# Fitting a nanobody to a DUF3775 protein

The helical site on this DUF3775 domain-containing protein from Paracoccaceae posed a mixed chemical problem. Alanines and a glycine offered little side chain to grip, while nearby hydrophobic residues sat beside glutamates, which are costly to bury without a polar partner.

Target sequence: MPEIHPDIVAQVILLAREAEDSGSSTARAELSAFIAGLTEDDALALVAIAWIGRESFAPEEWDEALSTARDEARSPTESYLAGLPQLAGYLEDGLEALGISAGEAEEDLM

Starting nanobody (VHH): QVQLQESGGGLVQAGGSLRLSCAASGNTSSINYMGWYRQAPGKEREFVAAIISDGTTYYADSVKGRFTISRDNAKNTVYLQMNSLKPEDTAVYYCASNPRLYWGQGTQVTVSS

Here is the predicted structure of the unmutated complex.
């Protein structure tokens, strides 16, 4: 199961949703800055959660998703994640598949 | 847990400069992101600039080349140097950490034409 704090994932979901809704390069820059400020382990956890939400891995395959994210990193993680047009939805679906409510986590940021 | 205090705002003519400061206190060892945001009357708050723990900086397109964010690690203070100011830069400027979790009270910047 993910060791990343759910509040960090919720912050990324909020920022990703704002970037997707506005289409703004300013919102994209904020999203990229936040992800770039995370530890490597947290950034890779975000990738694994997104892949589970996109159904590239099952939630039971958490360790495999995480090790694949680490082994296949070819660009800065913030560039990869900020370039996913459905990142917010992927992370929400990934948290839900892993047993964490995306709505409840997002409310903690309001 | 973290307190942020902005300073340095004021009235300035277009083309002028101001330097904003944001002093952090409290549990500052957990801060890995410091950002500046602004909100003009009747508008939504918008991202201006950020600096992360390794010193990398990010900017909104509307301020690139005019604004510079920097940090004094010894003082837990982040600065926003604002040059070539325009009337559309008029806003309350907020410092934030953990992008949206801890906020200062804001400092008014007014740019007259």
């Amino acid at each position: 199961m993910p060791e990343i704090h759910p509040d960090i994932v919720a912050q990324v979901i909020l920022l990703a949703r704002e970037a997707e809704d506005s289409g703004s390069s300013t919102a994209r820059a904020e999203l990229s800055a936040f992800i770039a400020g995370l530890t490597e382990d947290d950034a890779l956890a975000l990738v694994a959660i997104a892949w589970i939400g996109r159904e590239s891995f099952a939630p039971e395959e958490w360790d495999e998703a995480l090790s694949t994210a680490r082994d296949e990193a070819r660009s800065p993680t913030e560039s990869y994640l900020a370039g996913l047009p459905q990142l917010a939805g992927y992370l929400e679906d990934g948290l839900e598949a892993l047993g964490i409510s995306a709505g409840e986590a997002e409310e903690d940021l309001m | 847990q973290v307190q942020l205090q902005e300073s340095g705002g004021g009235l300035v003519q277009a083309g002028g400069s101001l330097r904003l400061s944001c002093a952090a206190s409290g549990n500052t060892s957990s801060i890995n992101y410091m950002g500046w945001y602004r909100q003009a009357p009747g508008k939504e708050r918008e991202f201006v600039a950020a600096i992360i723990s390794d010193g990398t900086t990010y900017y909104a397109d509307s301020v690139k080349g005019r604004f510079t964010i920097s940090r004094d690690n010894a003082k837990n203070t982040v600065y926003l140097q604002m040059n070539s100011l325009k009337p559309e830069d008029t806003a309350v400027y907020y410092c934030a950490s953990n992008p949206r979790l801890y906020w200062g009270q804001g400092t008014q910047v007014t740019v007259s034409s």

All structures and binding outcomes here were computed, not measured. Numbering runs sequentially along each chain, without an antibody scheme.

## 1. I52T + Y58R

In the starting binder's CDR2, Ile52 rested on target Ala36 and Gly37, and Tyr58 covered target Ser32, Ala33 and Ala36. Predicted binding was greatly diminished by this pair, and the starting design remained the current lead. The variant could not be placed reliably. Lost hydrophobic cover was a plausible cause, though neither change was isolated.

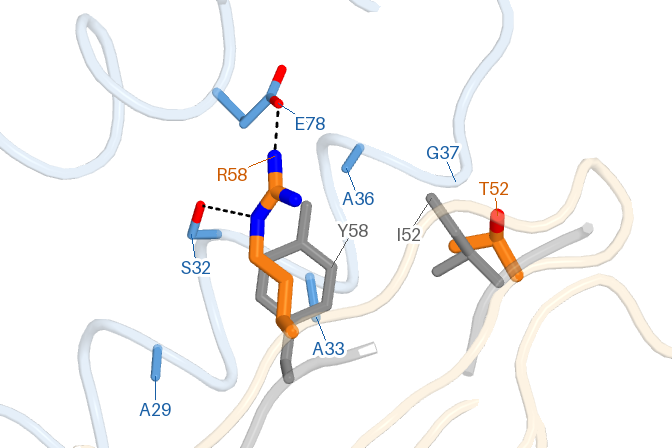
I52T + Y58R near target Ser32, Ala33, Ala36 and Gly37, with old side chains gray, new ones orange and target residues blue. In every panel, a dashed line is a polar contact in that particular model; the description keeps to bonds found in a majority of the models.

## 2. Y33F + P99A

Binder Tyr33 in CDR1 lay against target Ala33 and Phe34, and CDR3 Pro99 also met that phenylalanine. According to the model, the pair likely enhanced binding, and it became the current lead.

Binder Phe33 kept the same partners, Ala99 touched target Gln11 and Phe34, and neighbouring Arg100 gained contact with target Leu15. Shedding a hydroxyl over a nonpolar patch may have helped, as may freeing the loop from proline, but the effects could not be separated.

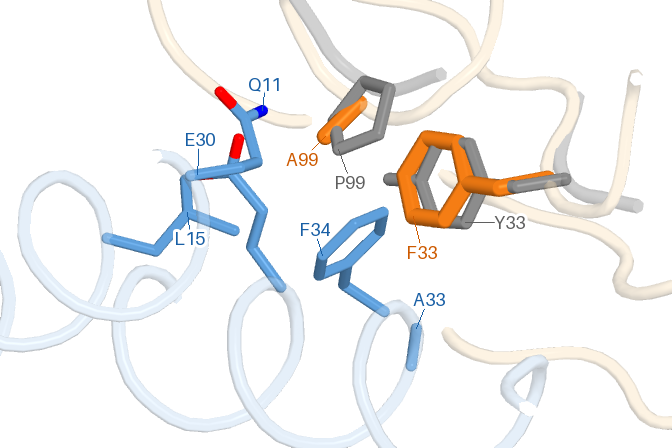
Y33F + P99A beside target Gln11, Leu15, Ala33 and Phe34.

## 3. R100N

Arg100 in CDR3 formed salt bridges with target Glu18 and Glu30 and leaned on Leu15. The change was computed to be detrimental and was dropped. Asn100 only grazed target Gln11 and Glu30, probably being too short, and lacking the charge, to bridge the glutamates. Binder Asp61 gained a backbone hydrogen bond to target Thr26, but binder Phe47 and Ile52 lost target Thr26 and Gly37, respectively.

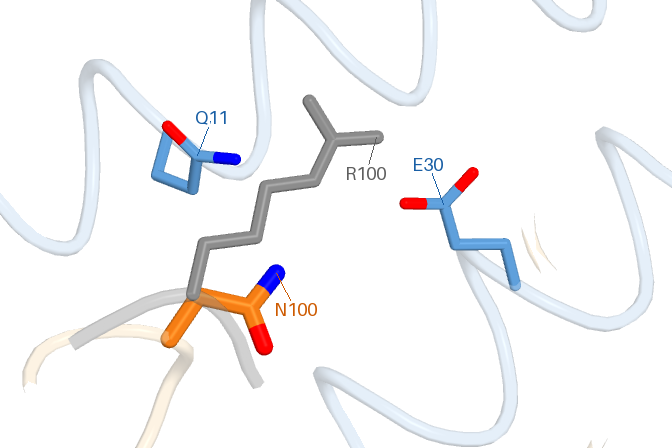
R100N near target Gln11 and Glu30, with the old binder laid onto the new pose.

## 4. I52V

This change trimmed one carbon from binder Ile52, over target Ala36 and Gly37. Predicted binding stayed about the same, and the current lead kept isoleucine. Val52 held both contacts and added target Ala33, suggesting that a similar branched hydrophobe could do the same job.

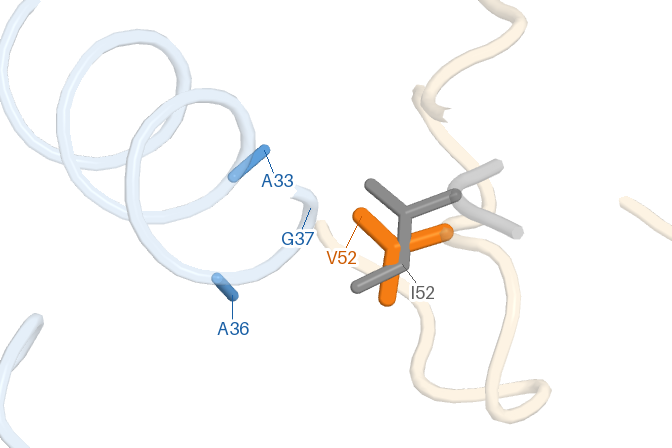
I52V against target Ala33, Ala36 and Gly37.

## 5. L101E

Leu101 in CDR3 only brushed target Gln11 and Leu109. Its replacement was modelled as affinity-enhancing and joined Y33F + P99A in the current lead. Glu101 kept just a marginal contact with target Gln11, so the contacts did not explain the gain.

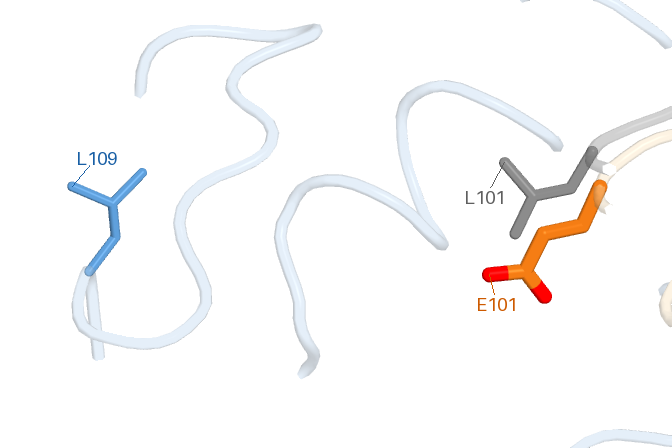
L101E with target Leu109.

## 6. Y59F + A99R

Tyr59 in CDR2 scarcely reached target Ala29, while binder Ala99 sat against target Phe34. Modelled binding was sharply diminished, and the pair was discarded. Phe59 stayed peripheral, whereas Arg99 lost target Phe34 and merely skimmed Gln11. A long, charged side chain may have fitted poorly there, although Y59F could have contributed.

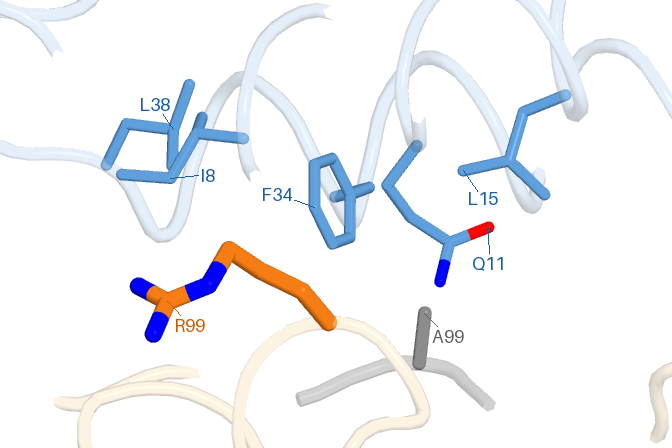
A99R among target Gln11, Leu15 and Phe34.

## 7. I52H + A99F

Rings replaced binder Ile52, on target Ala36 and Gly37, and binder Ala99, on target Phe34. The model indicated that binding likely fell steeply, so neither was kept. No dependable bound arrangement emerged, perhaps because of crowding at either position.

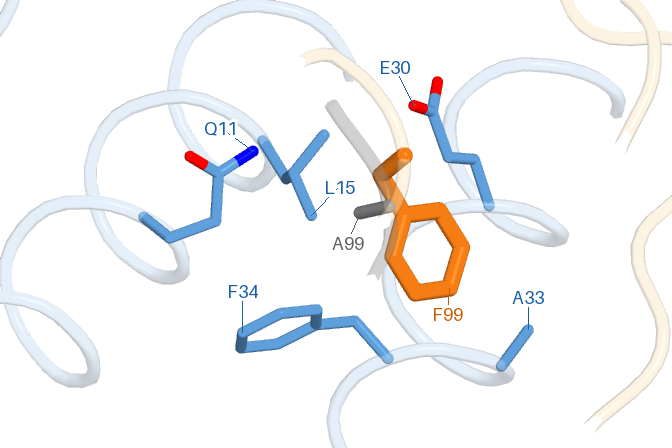
A99F near target Gln11, Leu15, Glu30 and Phe34.

## 8. F33W + I52D

Binder Phe33 covered target Ala33 and Phe34, with binder Ile52 further along on target Ala36 and Gly37. The computed verdict was strongly detrimental, leaving the current lead in place. The variant's position on the target was uncertain. Burying aspartate's charge or accommodating the larger indole could each have been costly.

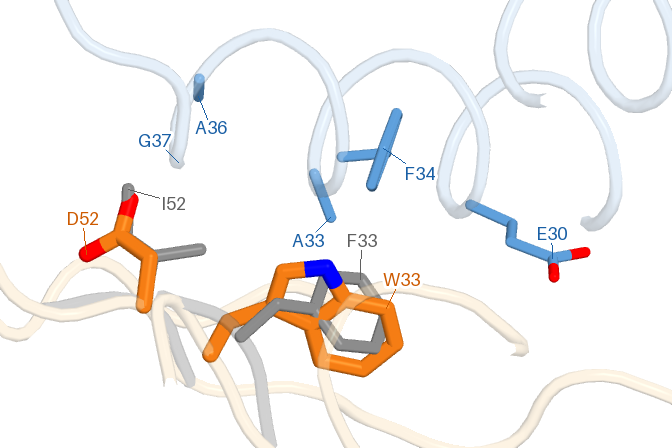
F33W + I52D laid onto the earlier design's pose, by target Ala33, Phe34, Ala36 and Gly37.

## 9. A99Y + R100N

In CDR3, Ala99 contacted target Phe34, and Arg100 engaged target Leu15, Glu18 and Glu30. Binding was predicted to deteriorate severely, and the variant was set aside. Its contacts could not be assigned with confidence. R100N had already hurt in an earlier lead, and tyrosine's bulk may have added to the damage.

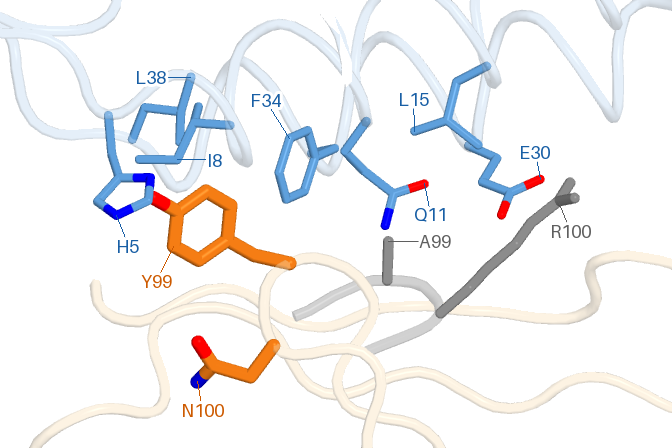
A99Y + R100N laid onto the earlier design's pose, near target Leu15, Glu30 and Phe34.

## 10. A99W

Binder Ala99, against target Phe34, was changed alone. Tryptophan was modelled as strongly affinity-reducing, so alanine stayed. Trp99 did contact target Glu30 and Phe34, but binder Phe33 lost target Phe34 and binder Arg100 lost target Leu15. The large ring apparently made room at its neighbours' expense.

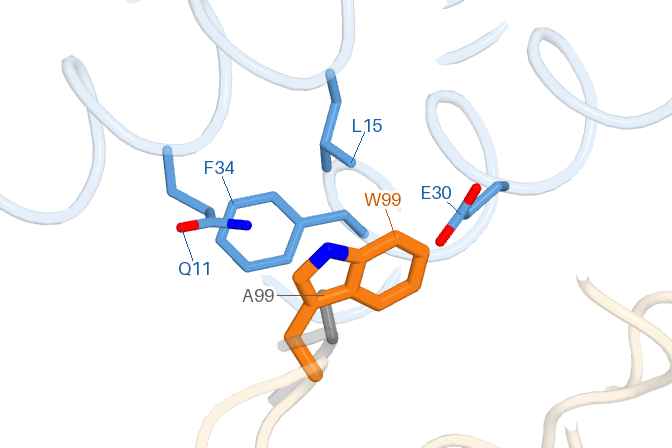
A99W beside target Leu15, Glu30 and Phe34.

## 11. I52Y

Tyrosine replaced binder Ile52 over target Ala36 and Gly37. Expected binding was greatly weakened, and the change was not retained. The model found no convincing placement. With the target backbone so close beneath, there may have been no room for a ring.

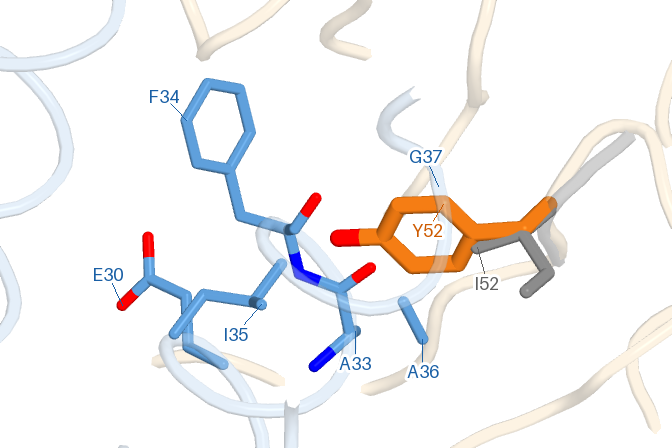
I52Y laid onto the earlier design's pose, over target Ala33, Ala36 and Gly37.

## 12. R100P

Proline replaced binder Arg100, the partner of target Leu15, Glu18 and Glu30. By the model's account this likely weakened binding drastically, and arginine stayed. Pro100 made no consistent target contact, and binder Ala99 lost target Phe34. The missing salt bridges probably mattered, and proline may also have distorted CDR3.

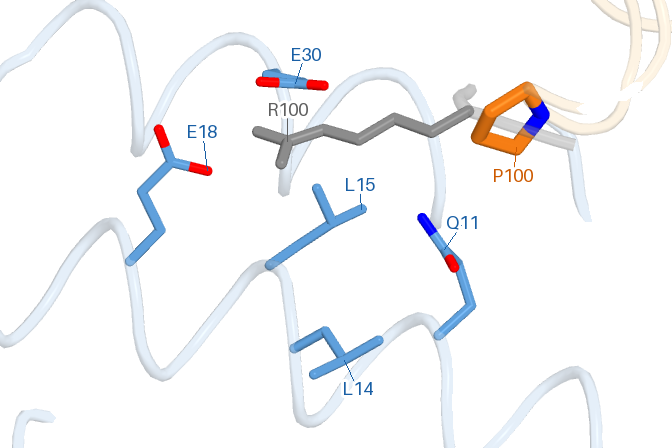
R100P with target Leu15, Glu18 and Glu30.

## 13. I52L + R100K

Binder Ile52 lay on target Ala36 and Gly37, while binder Arg100 spanned target Leu15, Glu18 and Glu30. This chemically conservative pair was predicted to be highly detrimental and was dropped. No reliable complex resulted. Leucine branches differently and lysine offers fewer hydrogen bonds than arginine, so geometry may have mattered at either site.

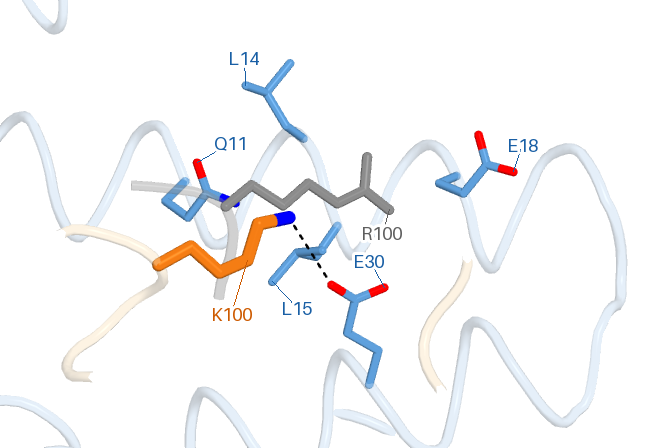
R100K near target Leu15, Glu18 and Glu30.

## 14. I52G + Y58I

Together, binder Ile52 and Tyr58 covered target Ser32, Ala33, Ala36 and Gly37. Computed binding deteriorated greatly, and the current lead stood. The binding mode was unresolved, possibly because the smaller residues left CDR2 too little surface against the helix.

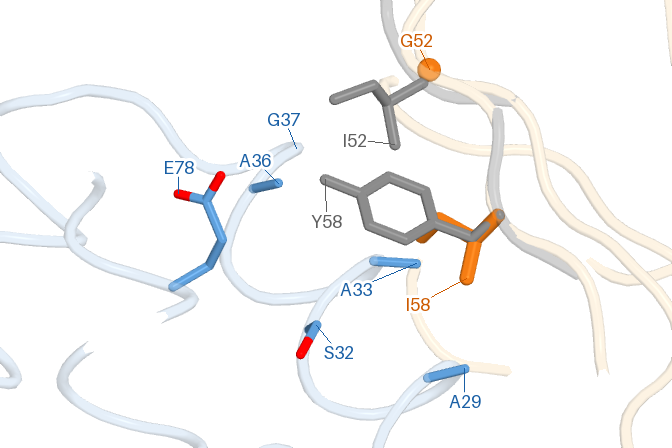
I52G + Y58I laid onto the earlier design's pose, by target Ser32, Ala33, Ala36 and Gly37.

## 15. F33W + Y59F

Binder Phe33 rested on target Ala33 and Phe34, and binder Tyr59 grazed target Ala29. The pair was predicted to reduce affinity and was not adopted. Phe59 remained marginal, while Trp33 only skimmed target Ala33, Phe34 and Gly37. Binder Tyr58 gained a hydrogen bond to target Glu78, but binder Arg100 lost target Leu15. A poorly seated indole was a plausible cause, though it was not tested alone.

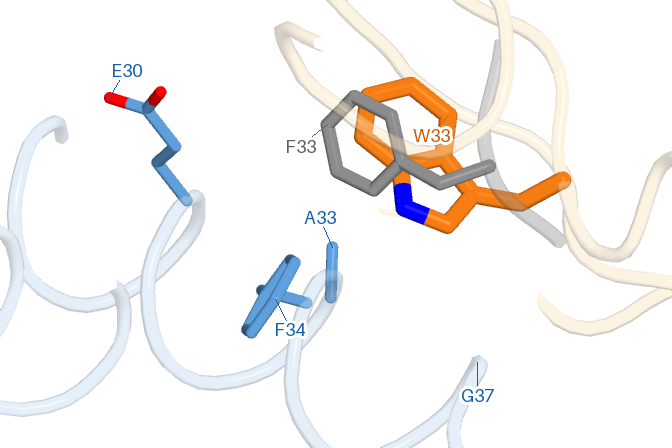
F33W beside target Ala33, Phe34 and Gly37.

## 16. I52W

Tryptophan replaced binder Ile52 at target Ala36 and Gly37. The change was modelled as severely affinity-reducing and was discarded. No trustworthy placement was found, and, as with tyrosine, excess bulk seemed the likely reason.

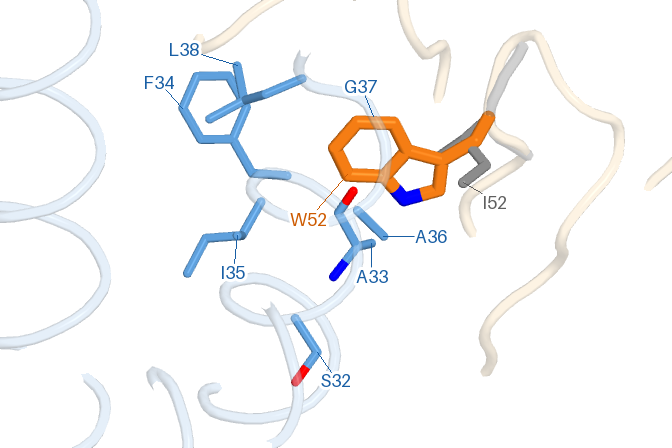
I52W laid onto the earlier design's pose, over target Ala33, Ala36 and Gly37.

## What this target wants from a binder

The best design was Y33F + P99A + L101E. It was predicted to bind far better than the start, with moderate confidence in its modelled interface.

Final sequence: QVQLQESGGGLVQAGGSLRLSCAASGNTSSINFMGWYRQAPGKEREFVAAIISDGTTYYADSVKGRFTISRDNAKNTVYLQMNSLKPEDTAVYYCASNAREYWGQGTQVTVSS

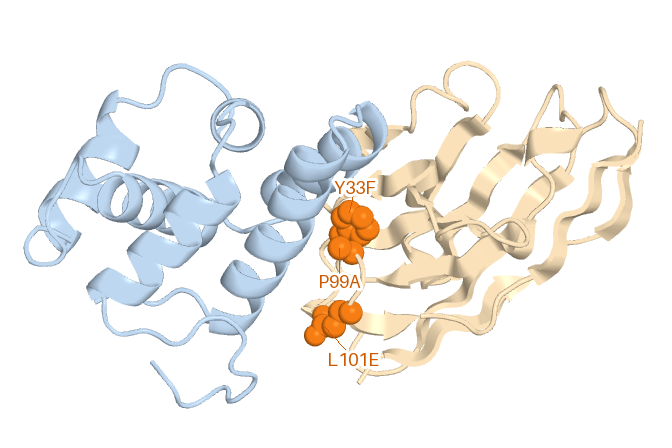
The final complex, with the target pale blue, the binder pale orange and the changed side chains as orange spheres.

The predictions favored arginine at binder position 100, bridging target Glu18 and Glu30, and a compact, beta-branched hydrophobe at 52, isoleucine or valine, over target Ala36 and Gly37. They also favored binder Phe33 and Ala99 together around target Phe34, and Glu101 at the binder's edge for reasons that remained unclear.

Binder Tyr58 covered target Ser32, Ala33 and Ala36, and was replaced only in pairs, both unfavorable. The framework supplied contacts that were never varied: Tyr37 and Asp61 hydrogen-bonded to target Glu30 and Ser25, respectively, while Phe47 and Ala60 lay against the helix around target Thr26.

The predictions argued against large rings at binder position 52, bulk at 99 and the loss of Arg100. On the weaker evidence of paired changes, they also disfavored tryptophan at 33 and polar residues, glycine or leucine at 52.